Side-chain swaps in a nanobody against a bacterial MmcQ/YjbR family DNA-binding protein

The binder covers a patch of loops and strands on the target, a bacterial MmcQ/YjbR family DNA-binding protein. One loop presents a proline, a phenylalanine and an aspartate. A longer loop carries histidines, a methionine and lysines, and the neighboring strands add an isoleucine and more lysines.

Target sequence: MNLEKIREYCLAKKGVEESFPFDETTLVFKVMGKIFALIDIEERRSINLKCEPELALELRARYPDMVLPGWHMNKKHWNRYTL

Starting nanobody, a VHH of 126 residues: EVQLVESGGGLVQAGDSLRLSCTASGRLLKYSTLAWFRQAPGKEREFVSVITWLAGSTDYADSVRGRFSISADSAKNTVYLQMNSLKPEDTAVYYCAVSDRFYDDSDIDPSDMDHWGQGTQVTVSS

Numbering runs sequentially along each chain and follows no antibody scheme. All structures and binding outcomes here are computational estimates, and none has been measured.

At the start, binder Tyr31 in CDR1, Leu54 and Ala55 in CDR2, and Phe102 in CDR3 gather around target Phe22. CDR3 also runs along the target loop from His72 to His77. This design is the first current lead, and each trial modifies the lead of the moment.

Trial 1 is D107Y. All told, this variant is predicted to bind more weakly. Binder Asp107 in CDR3 forms a salt bridge with target Lys76 and a hydrogen bond with His77. The variant cannot be placed reliably on the target, so its contacts are unknown, but losing an acid beside a lysine is a plausible cost.

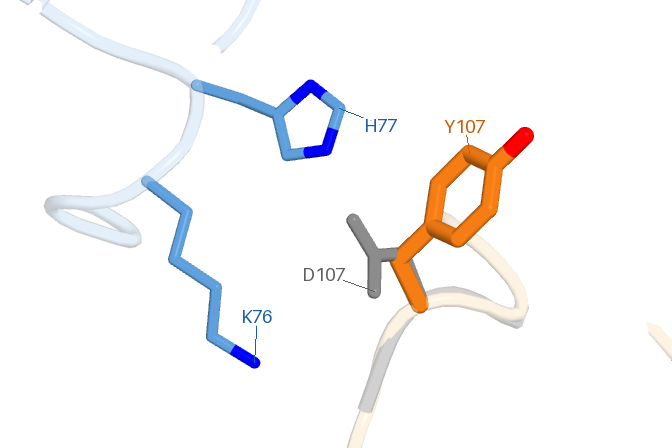
D107Y beside target Lys76 and His77, with the old side chain gray, the new one orange and target residues blue. Throughout, dashed lines are the polar contacts of just the one model drawn; the text counts only contacts that most of the models share.

Trial 2 is S57D/Y103K. Of the two designs, the current lead is the better predicted binder. Ser57 in CDR2 hydrogen-bonds to the backbone of target Gly33, and Tyr103 in CDR3 rests on target Asn74. The variant's pose is uncertain. A new lysine may sit poorly near this lysine-rich loop, but either swap could be responsible.

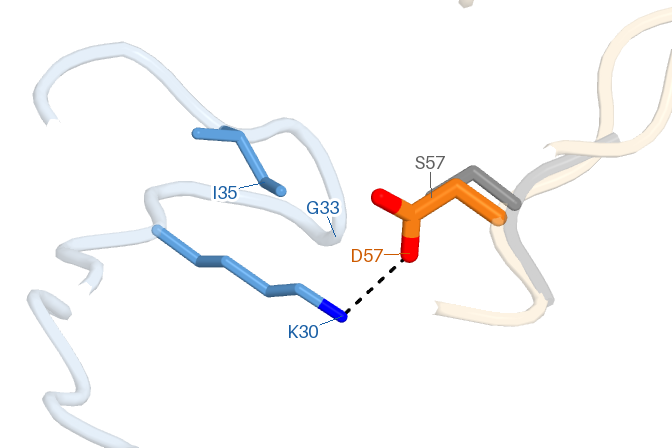
S57D with target Lys30, Gly33 and Ile35.

Trial 3 is D100E. For predicted binding, the swap is neutral. Asp100 in CDR3 only grazes target His72, and the longer glutamate does the same, so the lead stands.

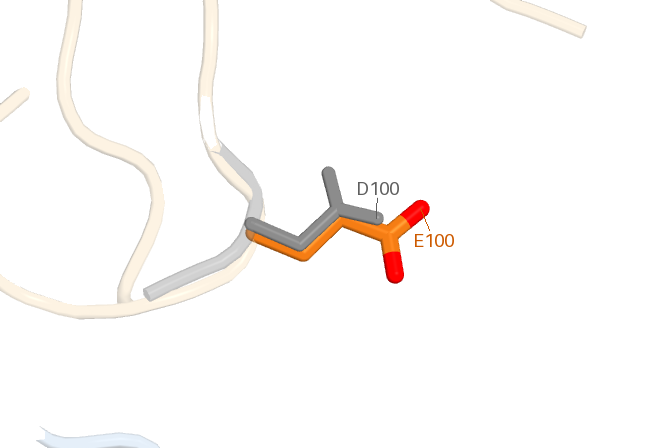
D100E, with no target residue near enough to draw.

Trial 4 is R101Y/Y103G. Computed outcome: likely looser than the current lead. Arg101 in CDR3 lies against target His72, Met73 and Lys75 and hydrogen-bonds to the Met73 backbone. No dependable pose emerges for the variant. Glycine removes the side chain resting on target Asn74 and may loosen CDR3, though this trial cannot separate the swaps.

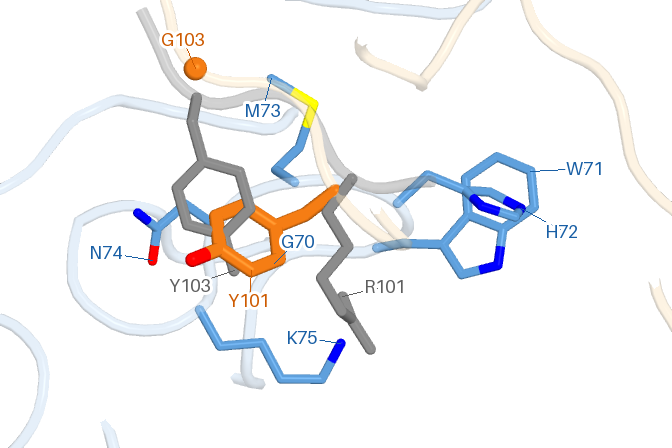
R101Y/Y103G along the target loop from Gly70 to Lys75.

Trial 5 is D112E. All told, the variant is expected to bind no differently. Asp112 in CDR3 scarcely reaches target Lys76, whereas glutamate forms a salt bridge with it. Binder Asp107 loses its own bridge to that lysine, suggesting that one acid simply replaces another. A new bridge from binder Asp59 to target Lys34 brings no evident net gain.

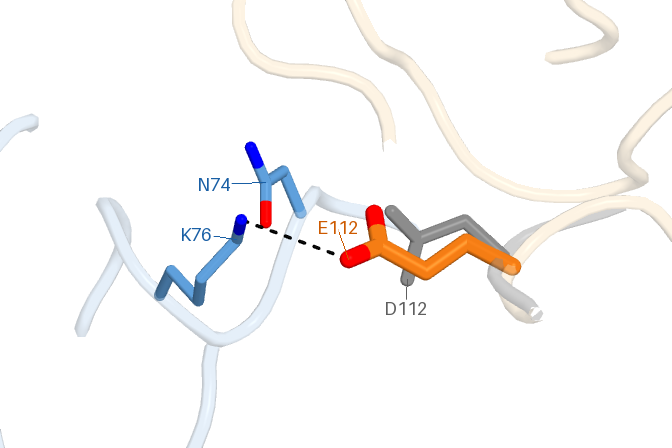
D112E with target Asn74 and Lys76.

Trial 6 is D112I. Between this variant and the current lead, the prediction favors the lead. Aspartate's contact with target Lys76 is marginal, and the isoleucine variant has no trustworthy pose, so contacts explain little. A branched hydrocarbon may be ill suited to these charged surroundings.

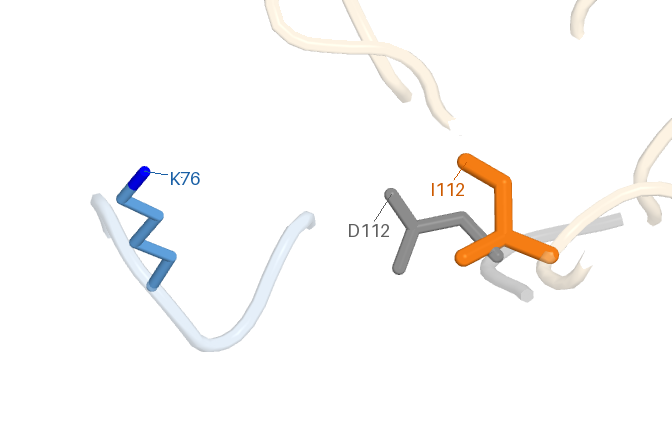
D112I with target Lys76.

Trial 7 is S57T/R101Y. For modelled binding, the pair is neutral. Binder Thr57 trades the hydrogen bond to target Gly33 for packing on Lys34, which also gains a bridge from binder Asp59. Binder Tyr101 keeps target His72 and Lys75, giving up Met73 but removing a positive charge near Lys75. Its tolerance here casts suspicion on the glycine in trial 4. Neither swap is kept.

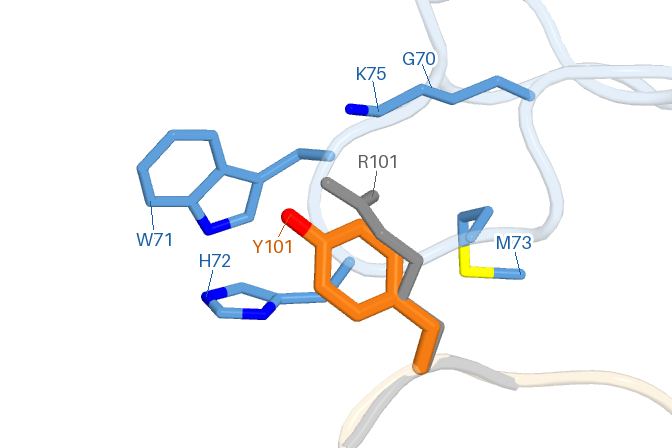
R101Y with target Gly70, Trp71, His72, Met73 and Lys75.

Trial 8 is Y31P. Predicted outcome: probably weaker binding than the current lead. The ring of binder Tyr31 touches target Phe22 and His72, linking the two loops. The variant's placement is unresolved, but proline lacks that reach and may also distort the CDR1 backbone.

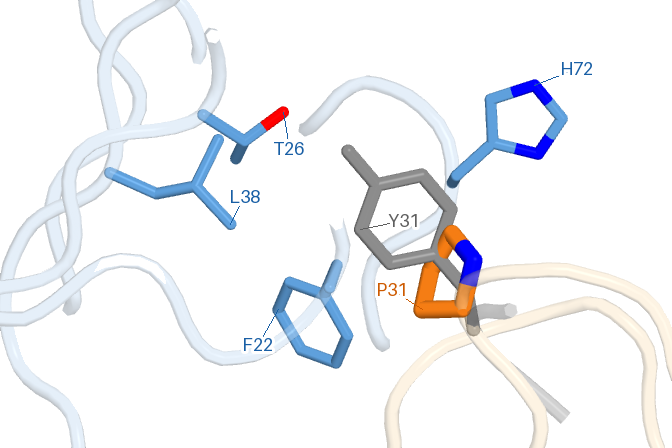
Y31P with target Phe22, Thr26, Leu38 and His72.

Trial 9 is L54I. All told, predicted binding is about the same. Leucine and isoleucine both lean on target Phe22, so this CDR2 position appears to accept either branching pattern. Leucine stays.

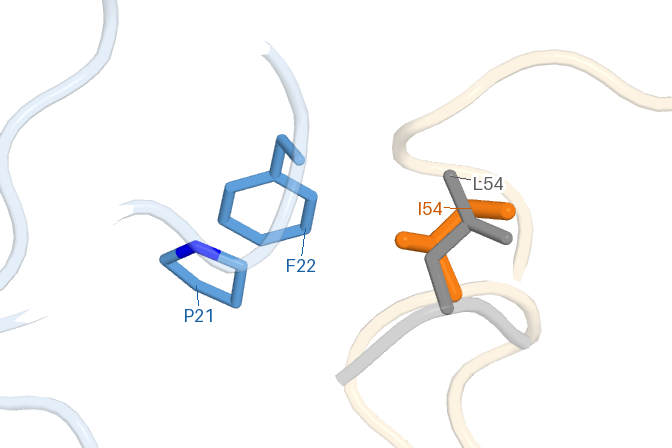
L54I with target Pro21 and Phe22.

Trial 10 is F102Y/Y103N. Of the two designs, the variant is the better predicted binder, and it becomes the current lead. Like phenylalanine, binder Tyr102 packs against target Ile35 and Met73 and pairs its backbone with His72 and Asn74. It leaves Phe22, reaches Trp78 and adds a backbone hydrogen bond to Asn74, on which binder Asn103 still rests.

Elsewhere, binder Lys30 gains contacts with target Phe22 and Thr26, while binder Tyr31 and Ala55 lose Phe22. A better-seated CDR3 may explain the gain, but neither swap can be credited alone.

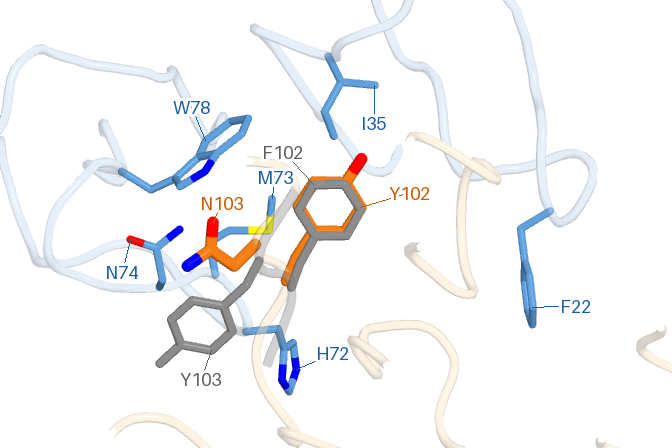
F102Y/Y103N with target Phe22, Ile35, His72, Met73, Asn74 and Trp78.

Trial 11 is K30R. Its computed effect on binding is neutral. In CDR1, arginine keeps lysine's salt bridge to target Asp23 and its contact with Phe22 but loses Thr26. Binder Tyr31 and Ala55 regain target Phe22, while binder Asp107 loses its bridge to target Lys76. The shifts seem to cancel, and lysine stays.

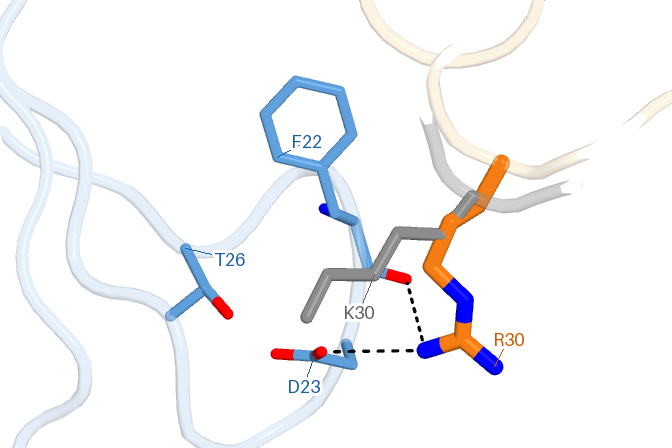
K30R with target Phe22, Asp23 and Thr26.

Trial 12 is A55L. Computed outcome: likely tighter than the current lead, so the swap is carried forward. Binder Ala55 touches target Pro21 and Ile35 and makes a backbone hydrogen bond to target Lys30. Leucine instead spans Pro21 and Phe22, and binder Tyr31 and Tyr102 return to Phe22. Fuller cover of this nonpolar patch plausibly outweighs the losses, which include binder Lys30's hold on target Thr26.

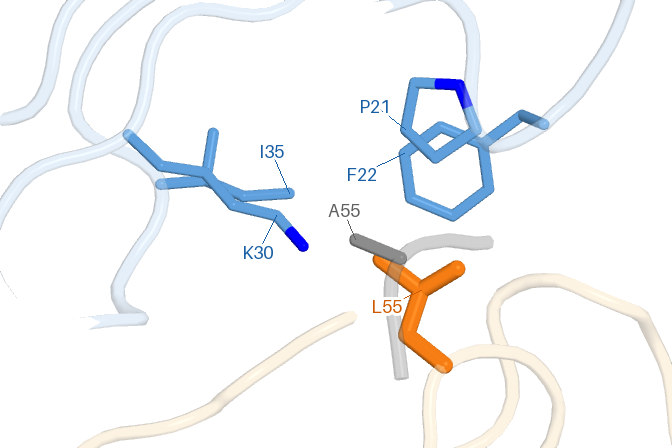
A55L with target Pro21, Phe22, Lys30 and Ile35.

Trial 13 is D112Q. All told, the variant is predicted to bind more strongly, and it takes over as lead. Binder Gln112 lies against target Lys76, which aspartate only brushed. Compared with the earlier swaps here, glutamine may suit because it stays polar, unlike isoleucine, and has glutamate's reach without competing for binder Asp107's salt bridge.

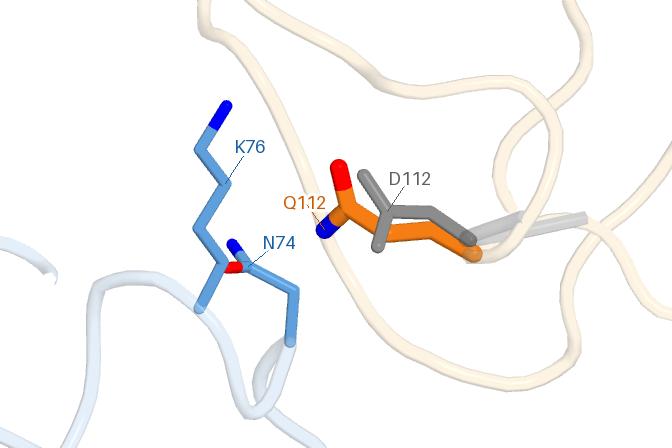
D112Q with target Asn74 and Lys76.

Trial 14 is Y31W. Neither the variant nor the current lead comes out ahead in predicted binding. Tryptophan preserves tyrosine's contacts with target Phe22 and His72 and adds Trp71. Either aromatic ring seems sufficient, and tyrosine stays.

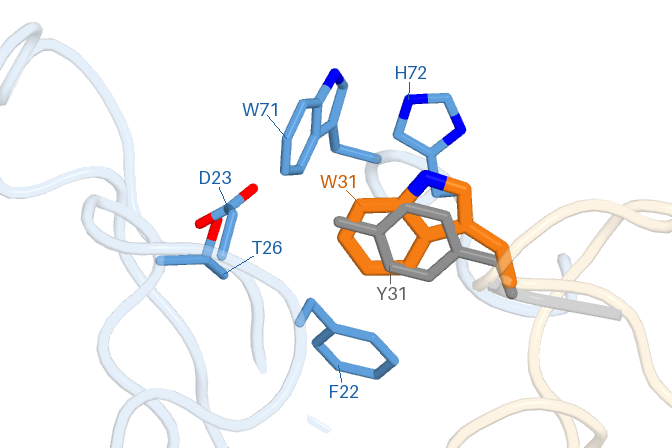
Y31W with target Phe22, Asp23, Thr26, Trp71 and His72.

Trial 15 is D105N/D107Y. For predicted binding, the pair is strongly detrimental. In CDR3, Asp105 bridges to target Lys50 and Asp107 to target Lys76. Asn105 turns to target His77, Tyr107 finds no lasting contact, and binder Tyr31 and Leu55 slip off target Phe22. Lost charge pairing is the likely cause, in line with trial 1, although the share due to D105N is unknown.

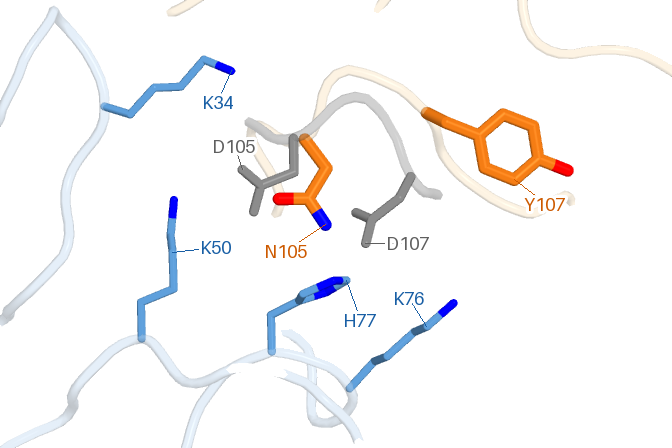
D105N/D107Y with target Lys34, Lys50, Lys76 and His77.

Trial 16 is L29S/Y31W. Modelled outcome: binding likely on par with the current lead, which stands. Neither leucine nor serine at CDR1 position 29 holds a steady contact with the target. Binder Trp31 again adds target Trp71 without apparent benefit.

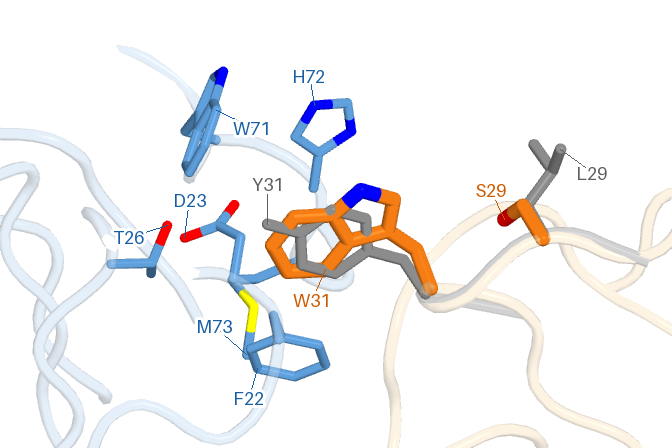
L29S/Y31W with target Phe22, Asp23, Thr26, Trp71, His72 and Met73.

Trial 17 is L55F. All told, the variant is predicted to bind far more weakly. Phenylalanine keeps leucine's contact with target Pro21 but leaves Phe22 for target Lys30 and Ile35. The rigid ring may be too bulky for leucine's place beside Phe22, though the contacts alone do not explain so large a drop.

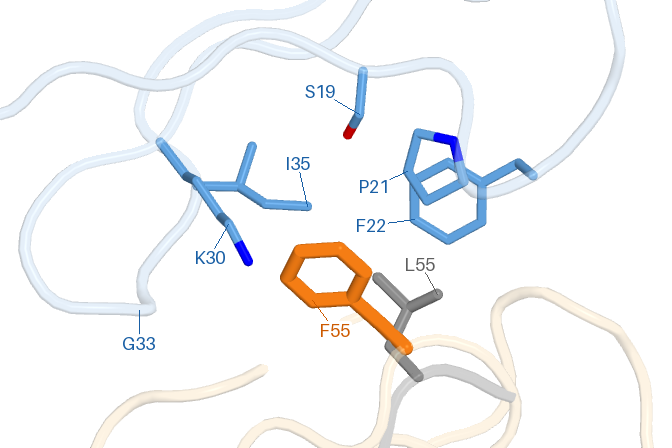
L55F with target Pro21, Phe22, Lys30 and Ile35.

Trial 18 is Y102T. Of the two designs, the current lead is by far the better predicted binder. Binder Thr102 keeps the backbone bonds to target His72 and Asn74 and still touches Met73, but it loses Phe22 and Ile35. Binder Asp109 and Gln112 also let go of target Lys76. Backbone pairing seems insufficient without a large ring to fill the nonpolar space beside it.

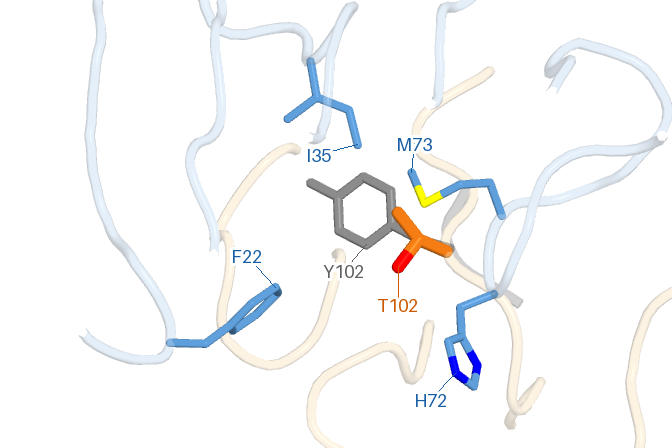
Y102T with target Phe22, Ile35, His72 and Met73.

Trial 19 is L55A/R101K. For computed binding, the pair is highly detrimental. Binder Ala55 keeps target Phe22 and regains the backbone bond to target Lys30 but loses Pro21. Binder Lys101 touches only target His72, whereas arginine lies along His72 to Lys75 and hydrogen-bonds to the Gly70 and Met73 backbones. Undoing trial 12 probably contributes, as may the loss of arginine's broad guanidinium group.

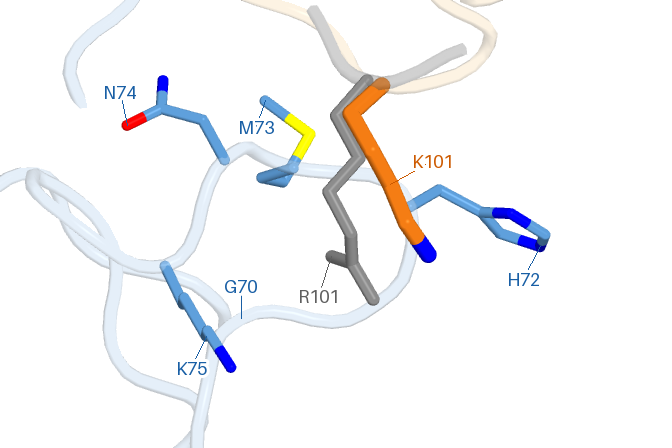
R101K with target Gly70, His72, Met73, Asn74 and Lys75.

The best design is the lead from trial 13, carrying A55L/F102Y/Y103N/D112Q. It is predicted to bind far better than the start, and its modelled interface is moderately confident.

Final sequence: EVQLVESGGGLVQAGDSLRLSCTASGRLLKYSTLAWFRQAPGKEREFVSVITWLLGSTDYADSVRGRFSISADSAKNTVYLQMNSLKPEDTAVYYCAVSDRYNDDSDIDPSQMDHWGQGTQVTVSS

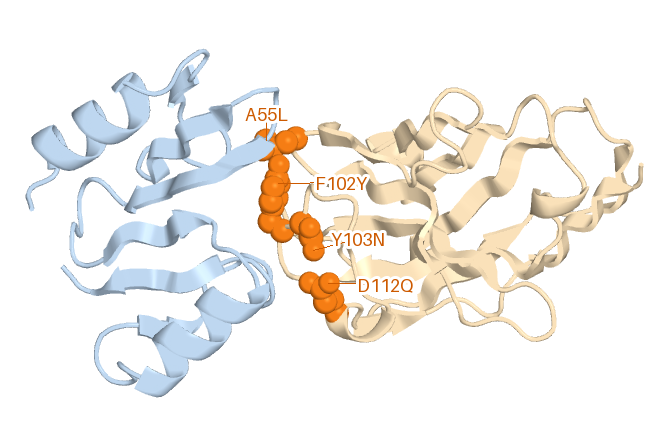
The final complex, with the target pale blue, the binder pale orange and side chains that differ from the start as orange spheres.

The predictions favor a binder that surrounds target Phe22 with well-fitted nonpolar side chains. On the binder, that means an aromatic ring at 31, leucine or isoleucine at 54, and leucine at 55. They also favor an aromatic residue at 102, reaching target Ile35 and Met73 while its backbone pairs with His72 and Asn74. Arginine at binder position 101 and asparagine at 103 suit the same target loop, though neither position is tested alone.

Around this core, the predictions favor acids facing the target's lysines: binder Asp59 with Lys34, Asp104 and Asp105 with Lys50, and Asp107 and Asp109 with Lys76. Neutral glutamine is preferred at binder position 112, and a positive side chain at 30 meets target Asp23. The swaps to avoid are proline at 31, phenylalanine at 55, threonine at 102, isoleucine at 112 and tyrosine in place of the acid at 107. An added contact alone, as with tryptophan at 31, need not improve predicted binding.